Mutating a nanobody against a glyoxalase-like domain protein

The target is a glyoxalase-like domain protein from an unclassified Pseudovibrio: MDADAKDLNMTVLLMQHFALPIPPDGVEDARRFYGTLLGFKEIERPQEASGHAGCWFSSGSVNLHLLGSEPFAPVTVGHPGLVVDDLAALAKKLRAASVTVTDDTILFGHYRKKVHDPFGNMIELLEPVDGGHSL

The starting nanobody, numbered sequentially along its chain, is: EVQLVESGGGLVQTGGSLRLSCTASGSSISGRQLGWYRQVPGTQYELVAGIFISGRTNYEDSVKGRFTISRDNAKNTLYLQMNSLKPEDTGMYYCAGFNFLLGEVSWGQGTQVTVSS

A model of the two together, with the target as the first chain:
């Protein structure tokens, strides 16, 4: 931002993170699913956030916060759509680790598969069709 | 690493029950994410039921309420109780275990389940 660019044009710049609820005793399942299976790197939570059960993950610019929630209910309608580098290989690994993987129609130039984390949160996994469209 | 052997398959009438067992040797099942999978020849494998390391379970929609996955760590054995069987449940059933330390999956050889109408 240049020195005098504080004008009236305000816009969203990026998604800093997204959050999903987990049961308070779910942190180890979350580490296995998001860390080992999906390939996120777990990152340290700031001290201000560490008073509750949870864990935080990062992959490139994607930041995921898993928040211990009581009472717990999974998010089944709202979901993140995550672009991955090899959807077929990831789906094979997920199926081998007892994760249900459901195919969905091609949309926005992407192959799509839907999964649920161990707690029932829906996650959409995407891969661009050859030269797929950016939205 | 781990050797998995399924048993308990067979021929059963519609509405009947079977209990599949998957006995492990060479290492423990307790550190693995385990599942039962089925295949009709010429089709892809589908997950029937899974049990996570935590004990949380996951079921394919078509078997919910009819099938129950469980494990006995002391006997190193995974089970699938199959009730209210239907002809569409016919297939080869496999157990598998994913090892998070090694990033590897081990598969059994399979046991045939045939449900007659």
């Amino acid at each position: 931002m240049d020195a005098d660019a504080k004008d009236l044009n305000m816009t969203v710049l990026l998604m800093q993170h997204f959050a999903l609820p987990i049961p308070p005793d779910g942190v180890e399942d979350a580490r296995r699913f998001y860390g080992t299976l999906l390939g996120f790197k777990e990152i340290e939570r700031p001290q201000e956030a560490s008073g509750h059960a949870g864990c935080w993950f990062s992959s490139g610019s994607v930041n995921l916060h898993l928040l211990g929630s009581e009472p717990f209910a999974p998010v089944t309608v709202g979901h993140p759509g995550l672009v991955v580098d090899d959807l077929a290989a990831l789906a094979k690994k997920l199926r081998a680790a007892s994760v249900t993987v459901t195919d969905d129609t091609i949309l926005f130039g992407h192959y799509r598969k839907k999964v649920h984390d161990p707690f029932g949160n829906m996650i959409e996994l995407l891969e661009p069709v050859d030269g797929g469209h950016s939205l | 690493e781990v050797q998995l052997v399924e048993s308990g398959g067979g021929l059963v009438q519609t509405g009947g029950s079977l209990r599949l067992s998957c006995t492990a040797s060479g290492s423990s099942i307790s550190g693995r994410q385990l599942g039962w999978y089925r295949q009709v020849p010429g089709t892809q494998y589908e997950l029937v039921a899974g049990i996570f390391i935590s004990g949380r379970t996951n079921y394919e929609d078509s078997v919910k309420g009819r099938f129950t996955i469980s494990r006995d760590n002391a006997k190193n054995t995974l089970y699938l109780q199959m009730n209210s069987l239907k002809p569409e449940d016919t297939g080869m059933y496999y157990c598998a275990g994913f090892n998070f330390l090694l990033g590897e999956v081990s598969w059994g050889q399979g046991t045939q389940v045939t449900v007659s109408s």

All structures and binding outcomes here come from computation rather than measurement.

Trial 1. In the starting binder, the first parent, R56 forms salt bridges with target D25 and D29, F98 rests on target L37, K93, A96 and A97, and F100 covers target R32, T36 and L37. What is the verdict on R56Y/F98M/F100L? Prediction: Strongly detrimental. The variant has no reliable binding pose. Removing aromatic rings from the target's helices may contribute, but the mutations cannot be judged separately.

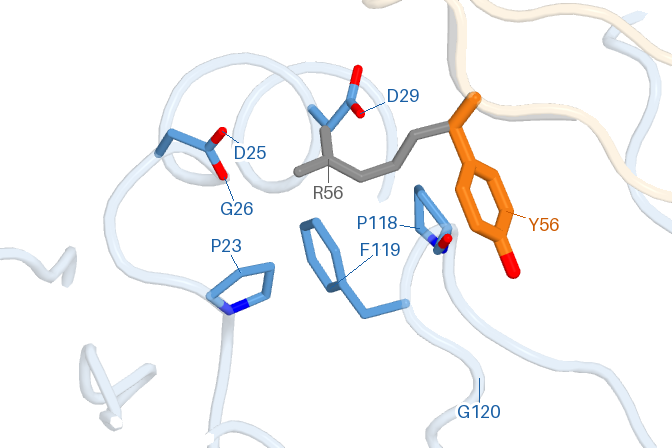
R56Y overlaid on the parent's pose near target D25, D29 and F119, with the old side chain gray, the new one orange and target residues blue. Each close-up shows one of several predicted models, with close polar atoms joined by dashes; the text follows the consensus of the predictions, so the two can differ.

Trial 2. Binder Q33 hydrogen-bonds to the backbone of target A97, I53 leans on target R32, and R56 meets target D25, D29, P118 and F119. Would the Q33N/I53V/R56V variant bind less well than the parent? Prediction: Yes, far less well. Each side chain is shortened, but the binder cannot be placed with confidence, so the cause stays open.

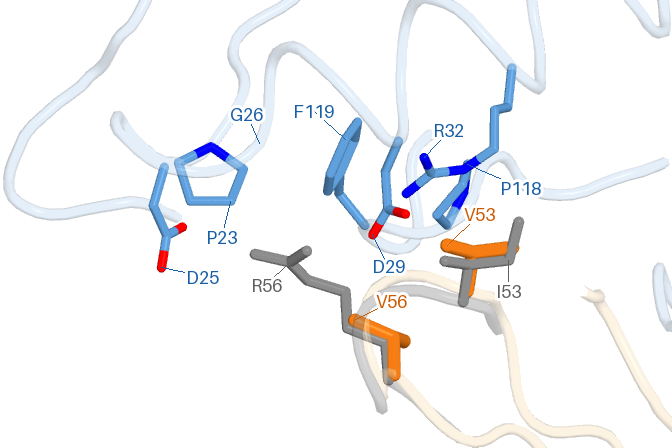
R56V and I53V overlaid on the parent's pose, near target D25, D29, R32 and P118.

Trial 3. Binder G50 and I51 only graze target S98, while N58 hydrogen-bonds to that serine's backbone and to target T100. Would G50S/I51F/N58R tighten or loosen the grip on the target? Prediction: Loosen it greatly. No dependable complex emerges. A long arginine may be unable to reproduce the short-range bonds of asparagine, although added bulk at binder positions 50 and 51 could also be responsible.

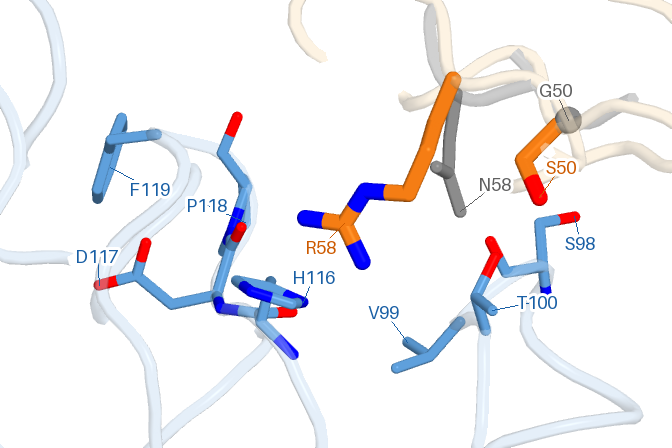
N58R and G50S superimposed on the parent's pose, beside target S98, V99 and T100.

Trial 4. Binder I53 lies against target R32, whereas T57 and L101 make no lasting contact. Is the I53V/T57G/L101K version a better binder than the parent? Prediction: Yes, much better, and it becomes the parent. V53 still touches target R32. Binder Y37 gains a hydrogen bond to target S98, L47 reaches target R95, and F52 reaches target V99, while the R56 salt bridges and the bond from S54 to target D29 disappear. The binder may settle more snugly around the target's S98 loop, though no single mutation can take the credit.

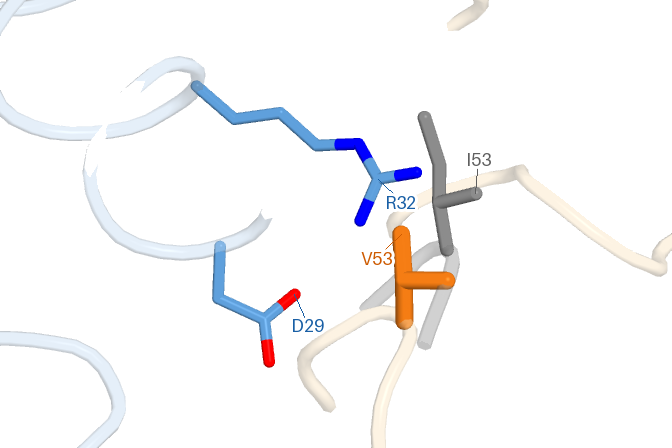
I53V with target D29 and R32.

Trial 5. Binder Q33 bonds to the backbone of target A97, L34 brushes target S98, and F100 sits on target R32, T36 and L37. Is the Q33V/L34H/F100R variant worse at binding than the parent? Prediction: Yes, it is far worse. Its position on the target is uncertain. Valine has no side-chain group for hydrogen bonding, and arginine would bring positive charge close to target R32, so either might contribute.

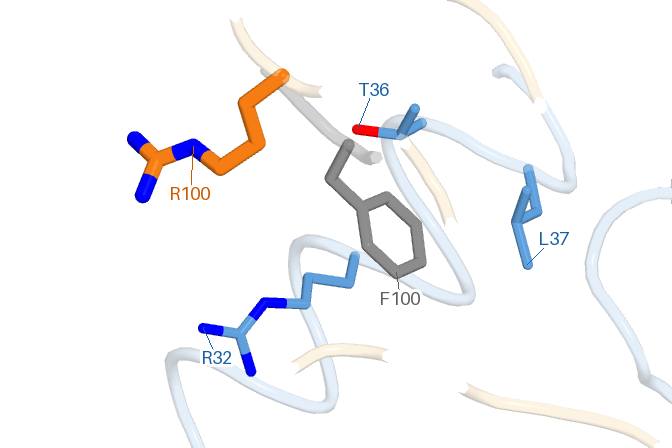
F100R laid onto the parent's pose, with target R32, T36 and L37.

Trial 6. The parent still has Q33, in CDR1, hydrogen-bonded to the backbone of target A97. In your view, does Q33N alone make the binder stick better? Prediction: Yes, it improves binding, and the mutation is carried forward. N33 keeps the bond, and binder V105 comes to rest on target A96. Asparagine offers the same amide on a shorter stalk, which plausibly draws the binder closer to this helix end.

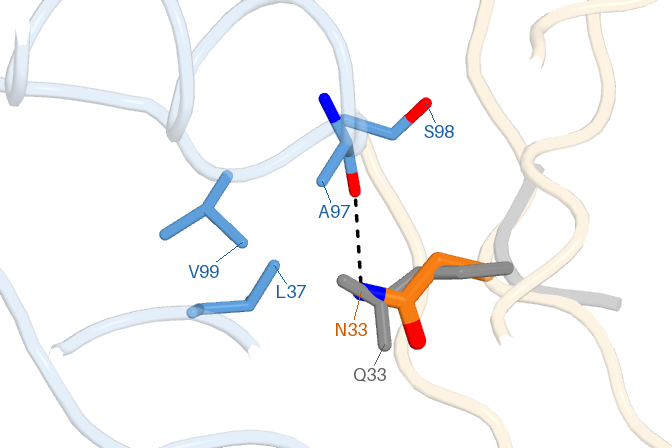
Q33N with target L37, A97, S98 and V99.

Trial 7. Binder V53, in CDR2, makes contact with target R32. What is the verdict on V53W? Prediction: Strongly detrimental. W53 touches target D29 as well as R32, but binder N58 loses its hydrogen bond to the backbone of target S98. The large indole probably nudges CDR2 out of a position that valine and isoleucine allow. Extra contact at the mutated site need not help the whole interface.

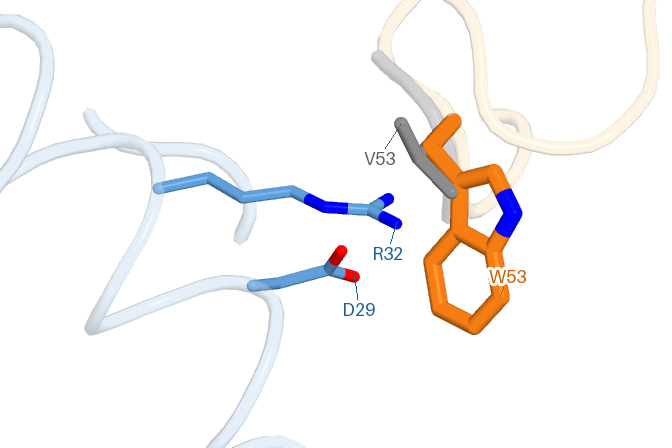
V53W beside target D29 and R32.

Trial 8. Binder N33 bonds to the backbone of target A97, Y59 skims target T100, and F100 covers target R32, T36 and L37. Would the N33D/Y59F/F100M variant bind less well than the parent? Prediction: Yes, far less well. The modelled pose is too uncertain to give contacts. Aspartate cannot donate a hydrogen bond to a backbone carbonyl, and methionine lacks a flat ring; both are possible causes.

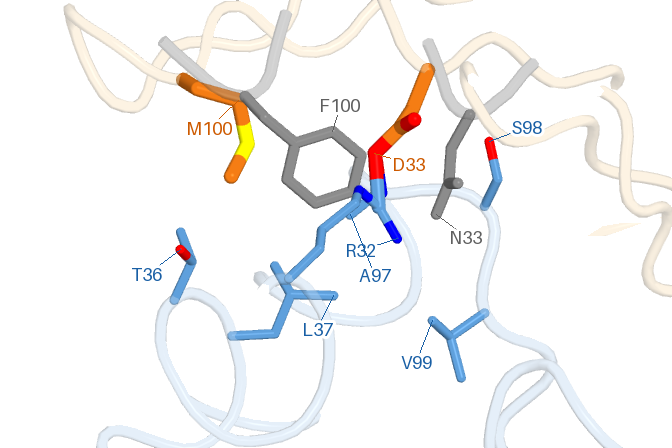
F100M and N33D with target R32, T36, L37 and A97.

Trial 9. Binder S54 lightly touches target D29 and P118, while N99 and G103 in CDR3 have no steady partner on the target. Would S54N/N99D/G103Q tighten or loosen the grip? Prediction: Tighten it, making this variant the parent. N54 lies against target D29 and hydrogen-bonds to the backbone of target P118, Q103 reaches target T36, and D99 makes no stable contact. The longer polar side chains seem to close small gaps, though their separate contributions are unknown.

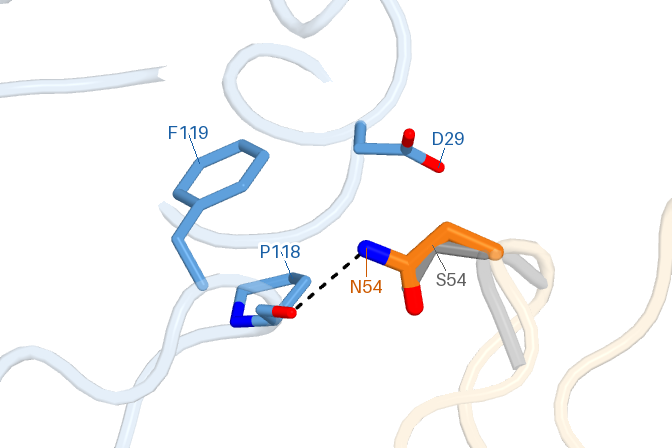
S54N with target D29, P118 and F119.

Trial 10. Binder R56 now lies along target P118, F119 and G120, Q103 touches target T36, and L102 has no persistent contact. Is the R56V/L102T/Q103D version a better binder than the parent? Prediction: No, they are on par, and the parent stays. V56 retains only target P118, D103 just grazes target T36, T102 remains unengaged, and binder Y37 loses its bond to the backbone of target A96. The lost contacts therefore look dispensable here. Every mutation from trial 2 has now been tolerated elsewhere, suggesting that their effects depend on context.

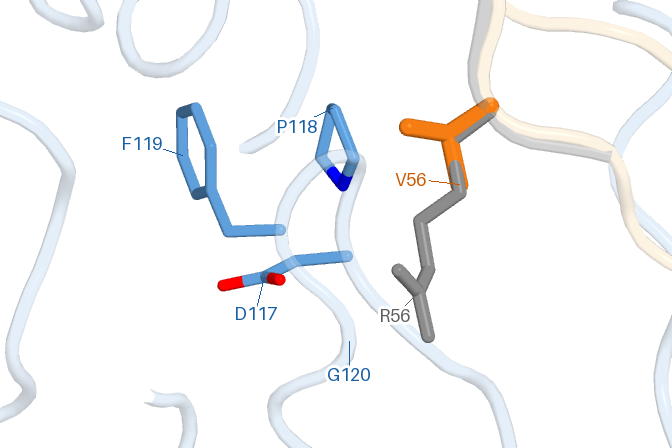
R56V with target D117, P118, F119 and G120.

Trial 11. Binder F52 nestles among target F33, V99, D117 and P118. Is the F52I variant worse at binding than the parent? Prediction: Yes, it is worse. I52 reaches only target P118, and binder R56 loses its hold on target P118, F119 and G120. The broad ring apparently spans this largely nonpolar patch and supports the neighboring contacts in a way that a smaller, branched side chain cannot.

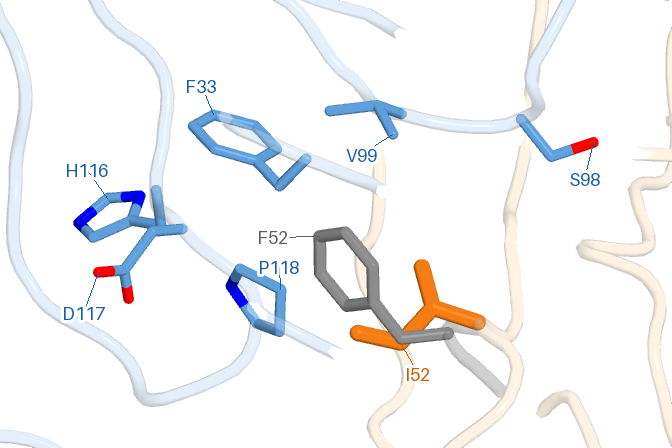
F52I among target F33, V99, D117 and P118.

Trial 12. Binder G35 hydrogen-bonds through its backbone to target S98. Would you expect G35L to make the binder stick better? Prediction: No, it makes binding much worse. No trustworthy bound arrangement is found. Because the target comes right up to the main chain here, a leucine side chain probably crowds either the target loop or nearby binder residues.

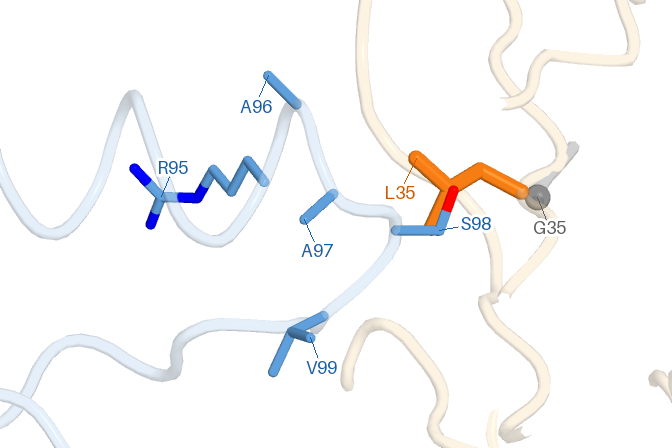
G35L overlaid on the parent's pose, near target A97, S98 and V99.

Trial 13. The ring of binder F100 rests on target R32, T36 and L37. What is the verdict on F100Y? Prediction: Neutral, so the parent keeps phenylalanine. Y100 touches the same residues, although binder Y37 loses its bond to the backbone of target A96. The shared ring likely does the work, with the hydroxyl adding no evident benefit.

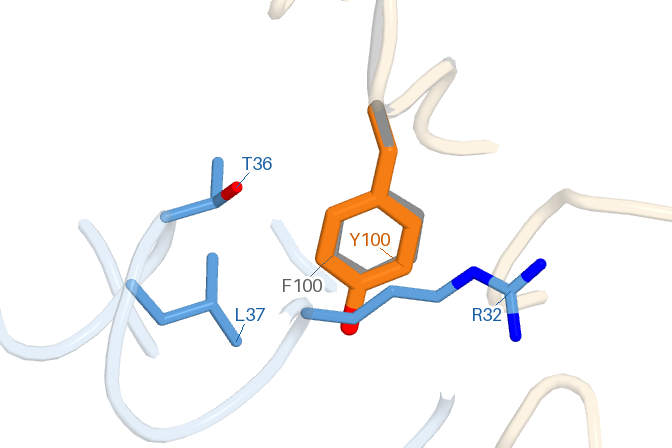
F100Y against target R32, T36 and L37.

Trial 14. Binder R56 lines target P118, F119 and G120, N58 hydrogen-bonds to both backbone and side chain of target T100, and F100 covers target R32, T36 and L37. Would the R56Q/N58I/F100Y variant bind less well than the parent? Prediction: Yes, far less well. It cannot be positioned reliably. F100Y is neutral alone and R56 has been replaced without harm in trial 10, so suspicion falls on N58I, which removes a hydrogen-bonding amide. That remains an inference, since N58I is not tried alone.

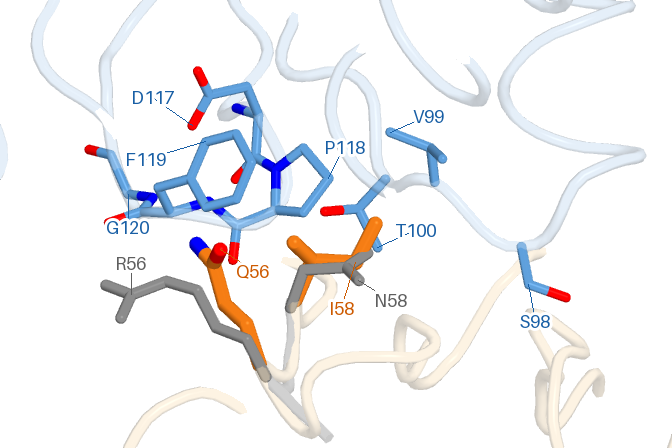
N58I and R56Q superimposed on the parent's pose, near target T100, P118 and F119.

Trial 15. Binder N54 touches target D29 and bonds to the backbone of target P118. Would N54R tighten or loosen the grip? Prediction: Neither, likely, and the parent is retained. R54 forms salt bridges with target D25 and D29 and also contacts target P23 and F119, but gives up the backbone bond. The new charge pairs may only repay that loss and the cost of ordering and desolvating a long, charged side chain.

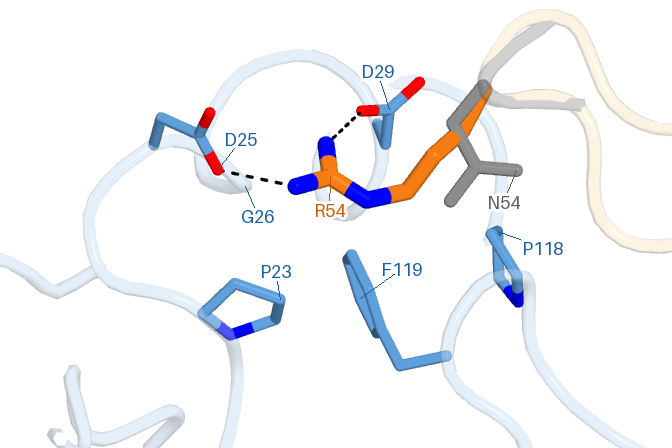
N54R with target P23, D25, D29, P118 and F119.

Trial 16. Binder G31 scarcely meets target R32, F98 sits on target L37 and A97, and F100 lies over target R32, T36 and L37. Is the G31Q/F98I/F100W version a better binder than the parent? Prediction: No, it is a far poorer binder. There is no convincing pose to inspect. Isoleucine may underfill one phenylalanine site while tryptophan overfills the other, and an effect of G31Q cannot be excluded.

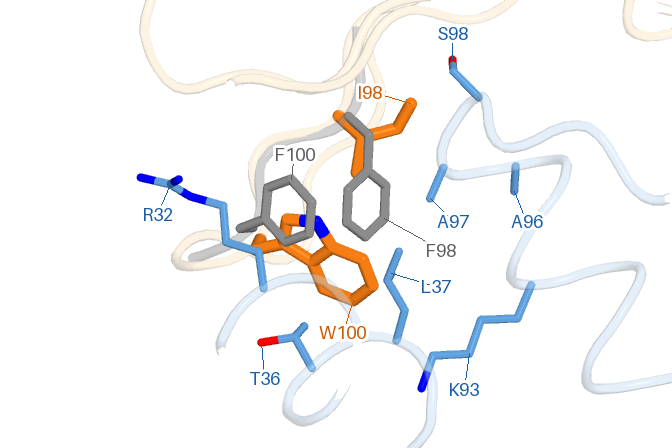
F98I and F100W laid onto the parent's pose, near target R32, T36, L37 and A97.

The best design overall comes from trial 9 and carries Q33N/I53V/S54N/T57G/N99D/L101K/G103Q. It is predicted to bind far better than the starting nanobody, with a confidently modelled interface.

Its sequence is: EVQLVESGGGLVQTGGSLRLSCTASGSSISGRNLGWYRQVPGTQYELVAGIFVNGRGNYEDSVKGRFTISRDNAKNTLYLQMNSLKPEDTGMYYCAGFDFKLQEVSWGQGTQVTVSS

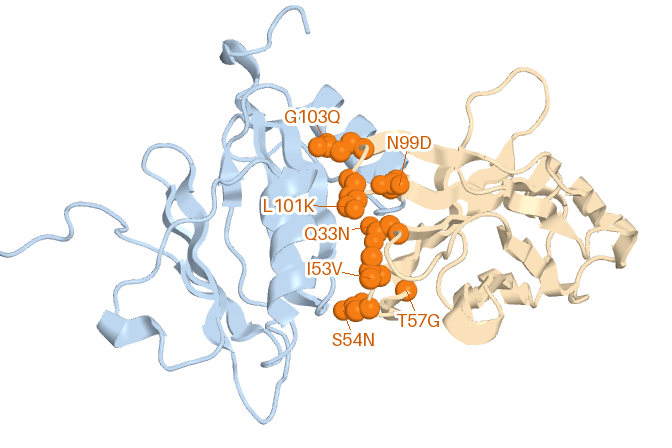
The whole final complex, with the target pale blue, the binder pale orange and side chains that differ from the start as orange spheres.

The predictions favor a binder that hydrogen-bonds to the target's helix end and loop from R95 to T100, largely through their backbone. On the binder, that means a short amide at position 33, glycine at 35 and probably asparagine at 58. The binder's L34 backbone and framework residues Y37 and L47 also hold this stretch, although those framework positions are never varied.

Beside these bonds, the predictions favor aromatic packing. Binder position 52 prefers phenylalanine to isoleucine against target F33, V99 and P118, and position 100 accepts phenylalanine or tyrosine over target R32, T36 and L37. Binder F98 seems worth keeping, though it is changed only alongside other mutations. A compact aliphatic residue suits binder position 53, while 54 and 56 are more permissive, with asparagine and arginine faring alike at 54.

The changes to avoid, on these predictions, are bulk at binder positions 35 and 53, loss of the ring at 52, and probably loss of the amides at 33 and 58. Salt bridges to target D25 and D29 bring no clear computed gain, so close fit appears to matter more than charge pairing.